A nanobody against a bacterial HNH domain-containing protein

The starting design is a nanobody that lays its framework, CDR2 and CDR3 against loops and adjoining helix residues of a bacterial HNH domain-containing protein.

Target: MIPKVKRIRLKGVALKKLCEAVYDRDSGLCVNCSRFVEPGVKPHHEPLKSQGGQDRLEDMAMLCNDCHYLRHNAAEGVVIGQKVKAYLSTKYDHQE

Starting nanobody: QVQLQESGGGLEQAGDSLRLSCAASGLTFSGSGMGWFRQAPGKEREFVAYILLDDGVTYYTNSVKGRFTISRDNAKNTVYLQMNSLKPEDTAVYYCARRAWFYLGGRLRLEHYWGQGTQVTVSS

Folding the sequences together gives this model.
């Protein structure tokens, strides 16, 4: 019986440090619309957490509240998700 | 309507200090944060420092930690950025930034506001 792959989920100090690193990487700006994001806002997961997104830099990016809402609740959210995925690829693809 | 006015920019030598101010007018100051972003020529605007106005929790980008200090005076609706040990890479237009709740059409909306910017130039 092959064990399931464990999802990366963080809590406490480790999660806080990850969120700060995402915020700093993204310059405090929404990846989709370039409006500033208040520090302390939890980063968006791409892919979505329900679709396997994990607590790691490669799966997380800053979105403002409006773009985050649209990503989850509107048809144009697919385009937002693609844009976030493309953005993360520019940061990490040469390492993979 | 919220208005943000920066002041205190100028030309400095590397190693010098400078203090920026941002005064806010308009809606209540409570329950929001204020902070600073900067934009160097040819670069994207980037986060510098932010303070939550209710509890005073502060945030800094890594390149300014230990050199810059953000502080607030809630009675004056003003935040300050004390910039010590200035470096040429700190050269930028510094923008005050604020998130504030705004009531429009029967709904609260969280809006963000920028100031006009103040130039800081640091020569070697």
């Amino acid at each position: 019986m092959i064990p399931k792959v464990k999802r990366i989920r963080l809590k406490g100090v480790a999660l806080k440090k990850l969120c700060e690193a995402v915020y700093d990487r993204d310059s405090g700006l929404c990846v989709n619309c370039s409006r500033f994001v208040e520090p302390g806002v939890k980063p968006h997961h791409e892919p979505l957490k329900s679709q396997g997104g994990q607590d790691r830099l490669e799966d997380m990016a800053m979105l403002c509240n409006d773009c985050h809402y649209l990503r989850h609740n509107a048809a144009e959210g697919v385009v937002i998700g693609q844009k976030v995925k493309a953005y993360l690829s520019t940061k990490y693809d040469h390492q993979e | 309507q919220v208005q943000l006015q920066e002041s205190g920019g100028g030309l400095e030598q590397a190693g010098d200090s400078l203090r920026l101010s941002c005064a806010a007018s308009g809606l209540t100051f409570s329950g929001s944060g204020m902070g600073w972003f900067r934009q160097a020529p040819g670069k994207e605007r980037e986060f510098v420092a932010y303070i939550l106005l209710d509890d005073g929790v502060t945030y800094y980008t890594n390149s300014v930690k230990g050199r810059f200090t953000i502080s607030r005076d809630n009675a004056k609706n003003t935040v300050y950025l004390q910039m010590n040990s200035l470096k040429p890479e700190d050269t930028a237009v510094y923008y005050c930034a604020r998130r504030a709740w705004f009531y429009l059409g029967g709904r609260l909306r969280l809006e963000h506001y920028w100031g006009q910017g103040t130039q800081v130039t640091v020569s070697s």

Every structure and binding effect here is computed, not measured. Numbering runs sequentially along each chain, without an antibody scheme.

Binder residues F37, Y50, A97, R99, H112 and W114 surround target F36, while binder F47, Y50 and Y59 cover target P39. Each step mutates the template, meaning the best binder so far.

Step 1. Binder Y59 rests on target P39 and G40, and binder Y113 grazes target F36. How does the Y59R, Y113W variant compare with the template?

Result: It is predicted to bind far more weakly, with no reliable pose. Lost ring packing at position 59 may contribute, but the mutations are not separated.

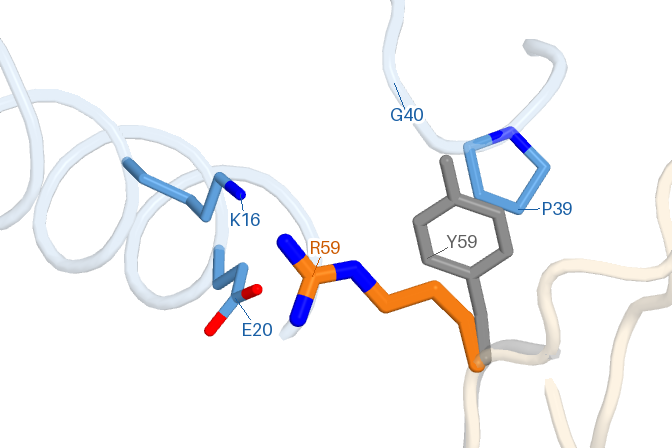
Y59R overlaid on the template's pose near target P39 and G40, with the old side chain gray, the new orange and the target blue. Only one of the repeated predictions is pictured each time, with dashes for its possible hydrogen bonds; only those that persist from model to model count as bonds in the text.

Step 2. Binder R99 lies against target F36 and E38. Does R99V push affinity up or down?

Result: Neither, by prediction, so the template stays. Valine touches the same residues, and the backbone of binder G33 gains a hydrogen bond to target E38. Arginine's charge seems dispensable.

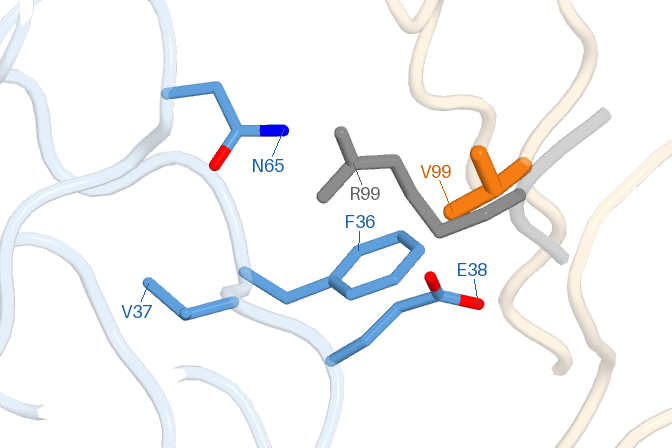
R99V beside target F36 and E38.

Step 3. Binder H112 contacts target R35 and F36. Is H112T bad news for binding?

Result: Yes, predicted binding suffers badly, and no convincing pose emerges. Short, branched threonine may not reach these residues.

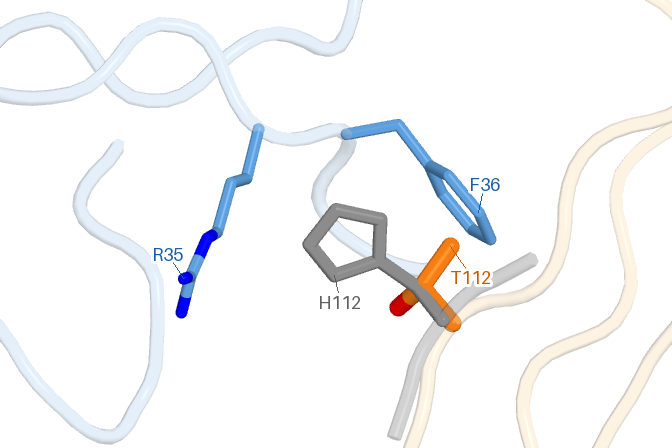
H112T overlaid on the template's pose near target R35 and F36.

Step 4. Binder L52 brushes target E38, while binder L110 has no steady contact. Is the L52D, L110F variant likely to gain or lose affinity?

Result: It is expected to lose affinity, and its placement is uncertain. Aspartate might repel target E38, though either mutation could be responsible.

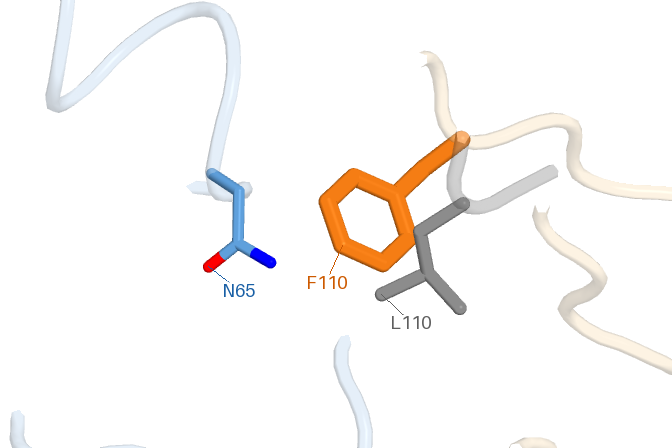
L110F beside target N65.

Step 5. Binder Y50 sits against target F36, E38 and P39, hydrogen bonding to the glutamate. Is Y50T a gain or a loss?

Result: A large predicted loss, without a dependable pose. Threonine keeps a hydroxyl but presumably lacks the ring's reach and packing surface.

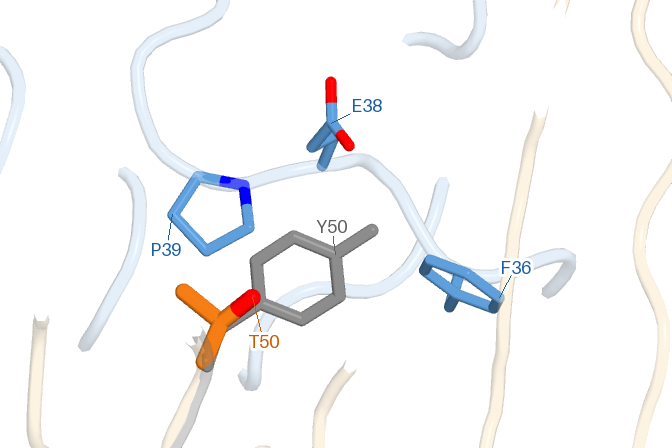
Y50T overlaid on the template's pose near target F36, E38 and P39.

Step 6. Claim: H112Q, replacing the histidine against target R35 and F36, makes a better binder. Agree or disagree?

Result: Agree, it is predicted to bind far better and becomes the template. Glutamine keeps both contacts and hydrogen bonds to the backbone of target F36, probably because its flexible amide reaches where histidine cannot. Binder E44 and N62 also gain hydrogen bonds to target S27 and D24, respectively.

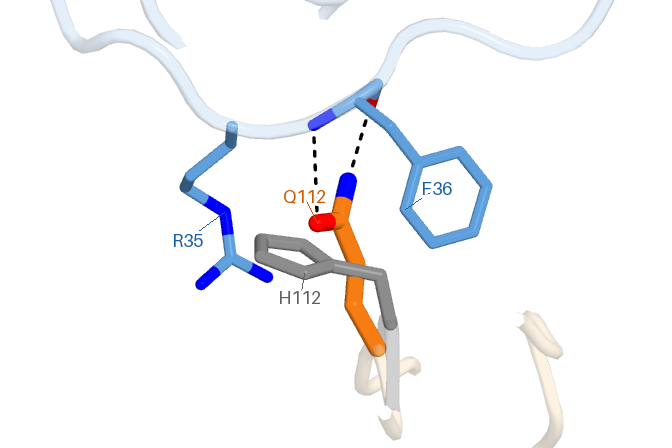
H112Q beside target R35 and F36.

Step 7. Binder Q112 touches target R35 and F36, bonding to the latter's backbone. How does Q112L compare with the template?

Result: Modelled binding is weaker. The nanobody sits differently, with leucine only grazing target S27. Leucine is similar in size but has no amide, suggesting that the hydrogen bond matters.

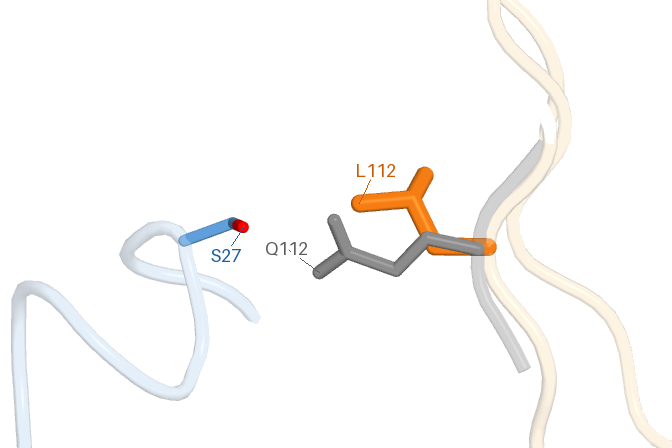
Q112L near target S27, with the old binder overlaid on the new pose.

Step 8. In the template, binder S32 hydrogen bonds to target E38. Which way does S32E move affinity?

Result: Sharply down, in the prediction. The pose changes, and the new glutamate lies against target S34. Repulsion from target E38 is a plausible cause.

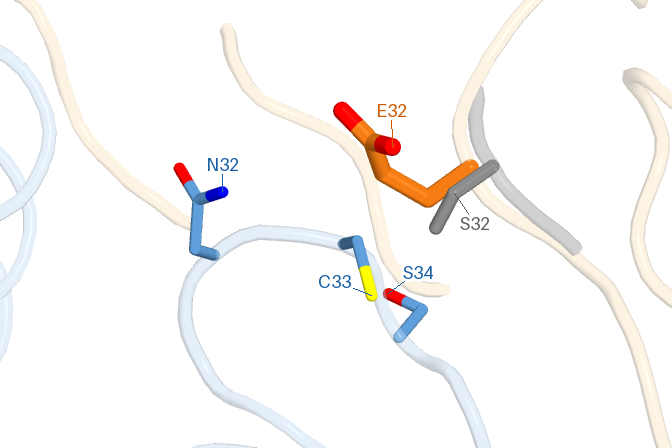
S32E near target N32, C33 and S34, with the old binder overlaid on the new pose.

Step 9. Y50L replaces the tyrosine spanning target F36, E38 and P39. Does it hurt binding?

Result: Yes, computed binding falls steeply, leaving no clear pose. Hydrophobicity alone apparently cannot replace a flat ring tipped with a hydroxyl.

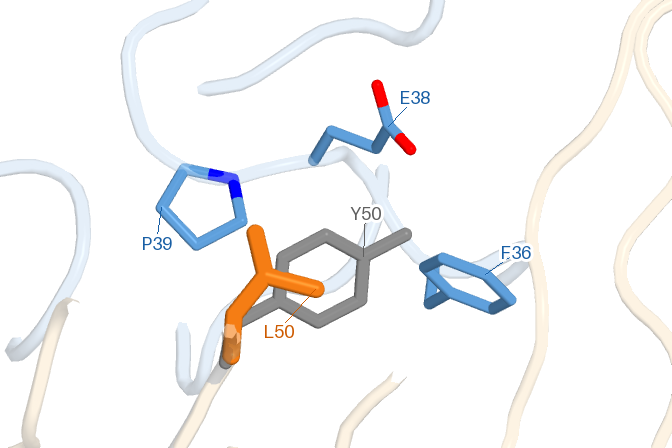
Y50L overlaid on the template's pose near target F36, E38 and P39.

Step 10. Binder Y59 covers target P39 and G40. Should Y59K gain or lose affinity?

Result: It is predicted to lose a great deal, with no settled placement. Proline and glycine offer a surface that probably suits a ring better than a flexible, charged chain.

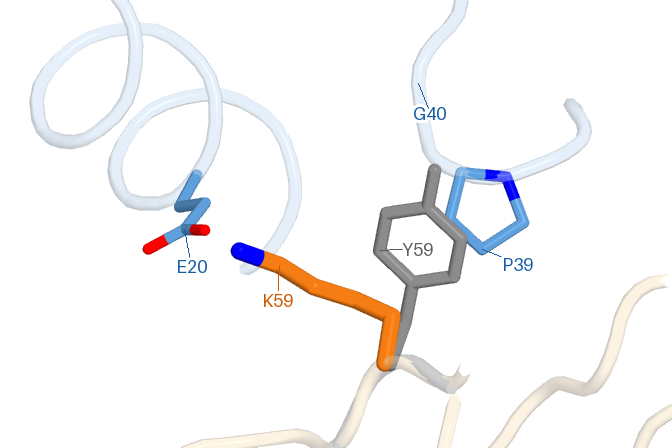
Y59K overlaid on the template's pose near target E20, P39 and G40.

Step 11. Binder Y50 and R99 both contact target F36 and E38, and the tyrosine also meets target P39. Is Y50S with R99T a gain or a loss?

Result: A heavy computed loss, with no trustworthy pose. Since position 99 tolerates valine, losing the tyrosine is the likelier cause.

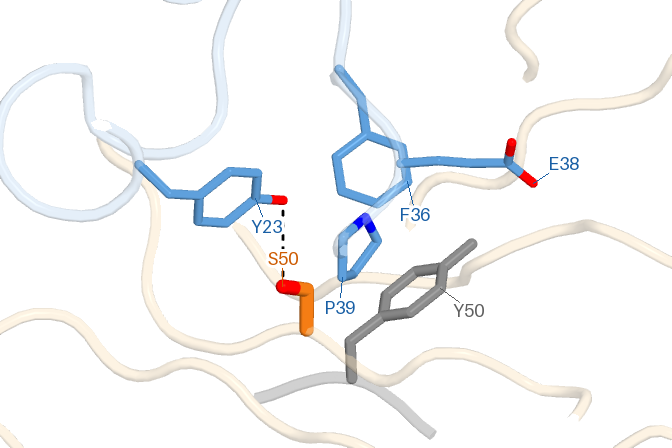
Y50S beside target Y23, F36, E38 and P39.

Step 12. Binder R99 leans on target F36 and E38, while binder L110 has no lasting partner. Claim: R99S with L110E improves on the template. Agree or disagree?

Result: Agree, predicted binding improves, and both mutations enter the template. Serine still touches target F36 and hydrogen bonds to target E38, while the backbone of binder E110 bonds to target R35. Binder W101 now bonds to target E38 and touches target N65, and binder R107 meets target Y69. The hydrogen bonds from binder S32 and E44 disappear. CDR3 may be settling closer, but neither mutation can be credited alone.

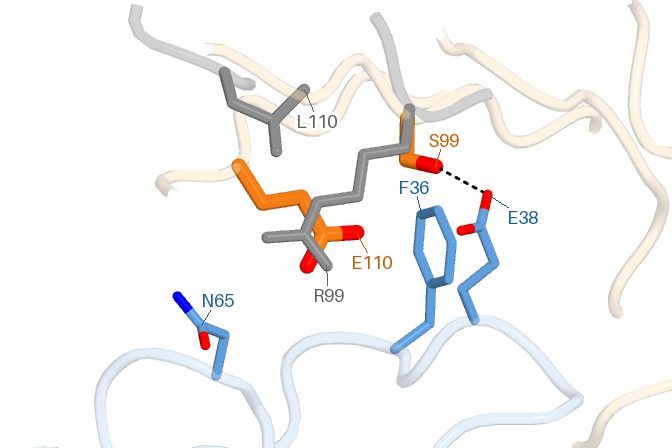
R99S and L110E with target F36, E38 and N65.

Step 13. Binder Y50 meets target F36, E38 and P39, whereas binder R98 only skims target F36. How does the Y50H, R98D variant bind compared with the template?

Result: Far more weakly, by prediction, and its pose is unresolved. Histidine may underfill the tyrosine's place, and the charge reversal could disturb CDR3.

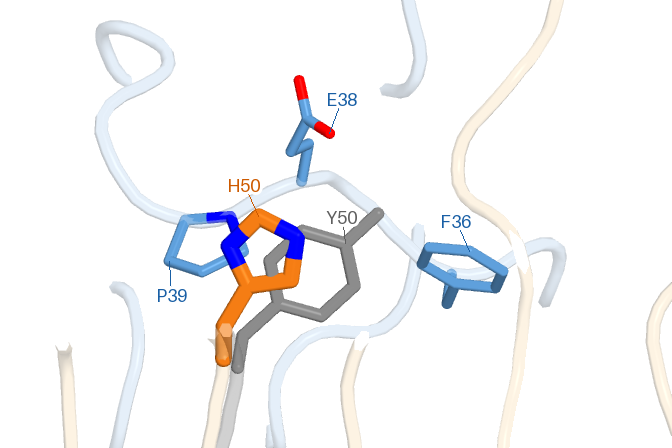
Y50H overlaid on the template's pose near target F36, E38 and P39.

Step 14. Binder Y50 and Y59 together cover target F36, E38, P39 and G40. Does Y50T with Y59D raise or lower affinity?

Result: It greatly lowers predicted affinity, and no firm pose remains. Removing both rings probably strips away much of the packing on this loop.

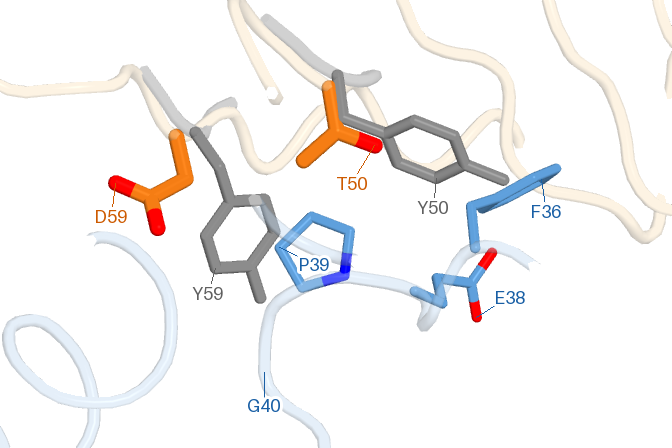
Y50T and Y59D overlaid on the template's pose near target F36, E38, P39 and G40.

Step 15. Binder E110 bonds through its backbone to target R35, and binder Q112 now hydrogen bonds to target R35 and F36. Is E110L with Q112R bad news?

Result: Yes, modelled binding is much worse, without a credible pose. Removing an acid and adding a positive charge near target R35 may cause repulsion, though each mutation's share is unknown.

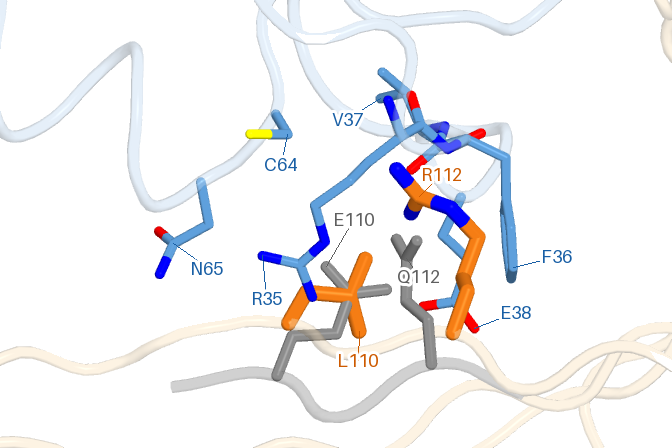
Q112R and E110L overlaid on the template's pose near target R35, F36 and E38.

Step 16. Binder E111 makes glancing contact with target R35. Is E111D likely to gain or lose affinity?

Result: Likely neither; predicted affinity holds and the template is unchanged. The shorter aspartate has no steady contact, suggesting that the original one contributes little.

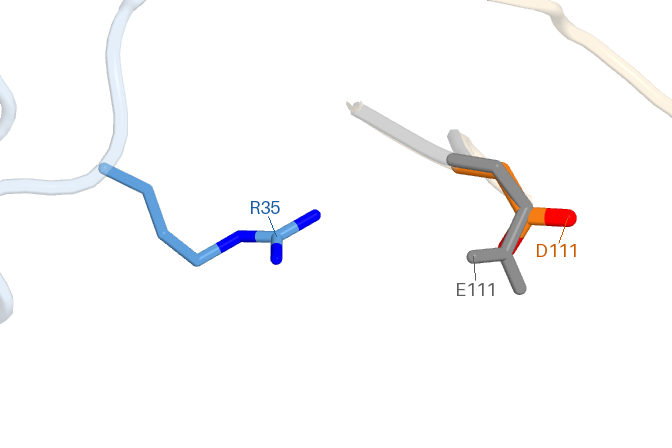
E111D beside target R35.

Step 17. Binder A97 sits against target F36. Is A97Y a gain or a loss?

Result: A large loss is predicted, with the placement in doubt. Tyrosine probably crowds the space that alanine leaves for the target's ring.

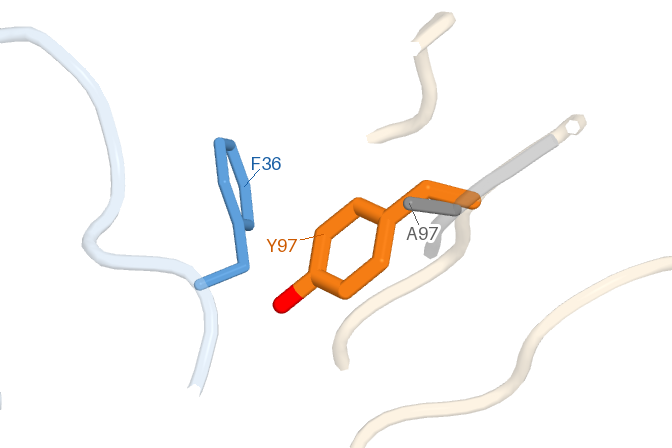
A97Y beside target F36.

Step 18. Binder G33 scarcely reaches target E38. Claim: G33N makes a better binder. Agree or disagree?

Result: Agree, computed binding is stronger, and G33N joins the template. Asparagine rests against target E38 and hydrogen bonds to it, apparently supplying a side-chain donor where glycine has none.

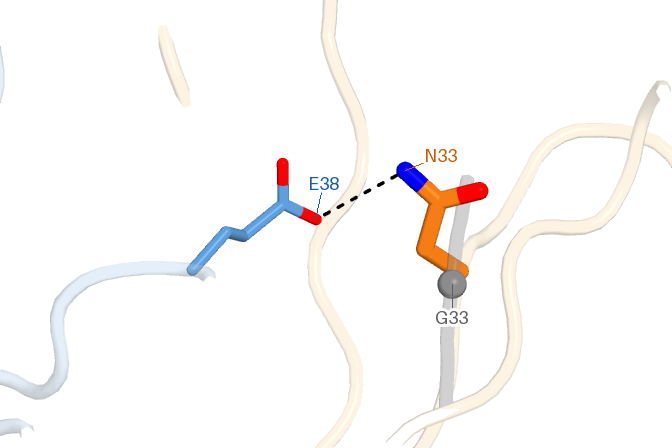
G33N beside target E38.

Step 19. Binder Y50 still contacts target F36, E38 and P39, bonding to the glutamate. How does Y50H alone compare with the template?

Result: It is predicted to bind much more weakly. Histidine keeps only the contact with target P39. Binder S99 and W101 stop packing against target E38, and binder N62 loses its bond to target D24. The smaller ring seems unable to span the site.

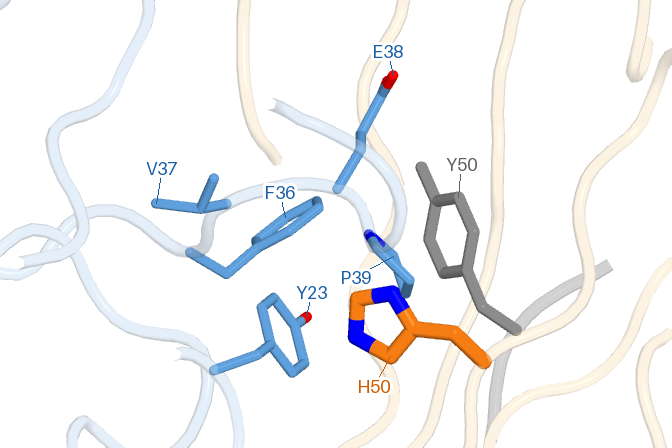
Y50H beside target F36, E38 and P39.

The best design carries G33N, R99S, L110E and H112Q. It has a confidently modelled interface and is predicted to bind far better than the start.

Final nanobody: QVQLQESGGGLEQAGDSLRLSCAASGLTFSGSNMGWFRQAPGKEREFVAYILLDDGVTYYTNSVKGRFTISRDNAKNTVYLQMNSLKPEDTAVYYCARSAWFYLGGRLREEQYWGQGTQVTVSS

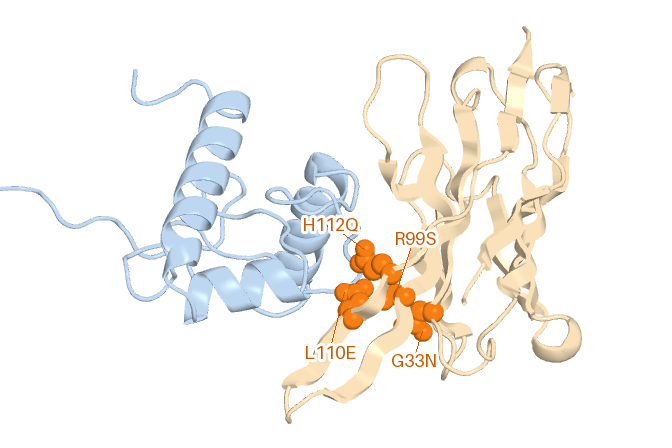
The final complex, with the target pale blue, the binder pale orange and the mutated side chains as orange spheres.

The predictions favor a binder that encloses the target loop from F36 to G40. That means tyrosines at binder positions 50 and 59, a small residue at 97, and glutamine at 112 to reach the backbone of target F36. Binder F37, F47 and W114 add aromatic packing, though none is varied here.

Target E38 appears to want neutral hydrogen bond donors, supplied by binder N33, Y50, S99 and W101. Binder R107 and R109 form salt bridges with target D66, of untested value. Binder E110 bonds through its backbone and lies near the like charge of target E38, so its acid may not be ideal.

The predictions argue against removing either tyrosine, adding bulk at binder position 97, putting an acid at 32, or trading the amide at 112 for a short or nonpolar side chain.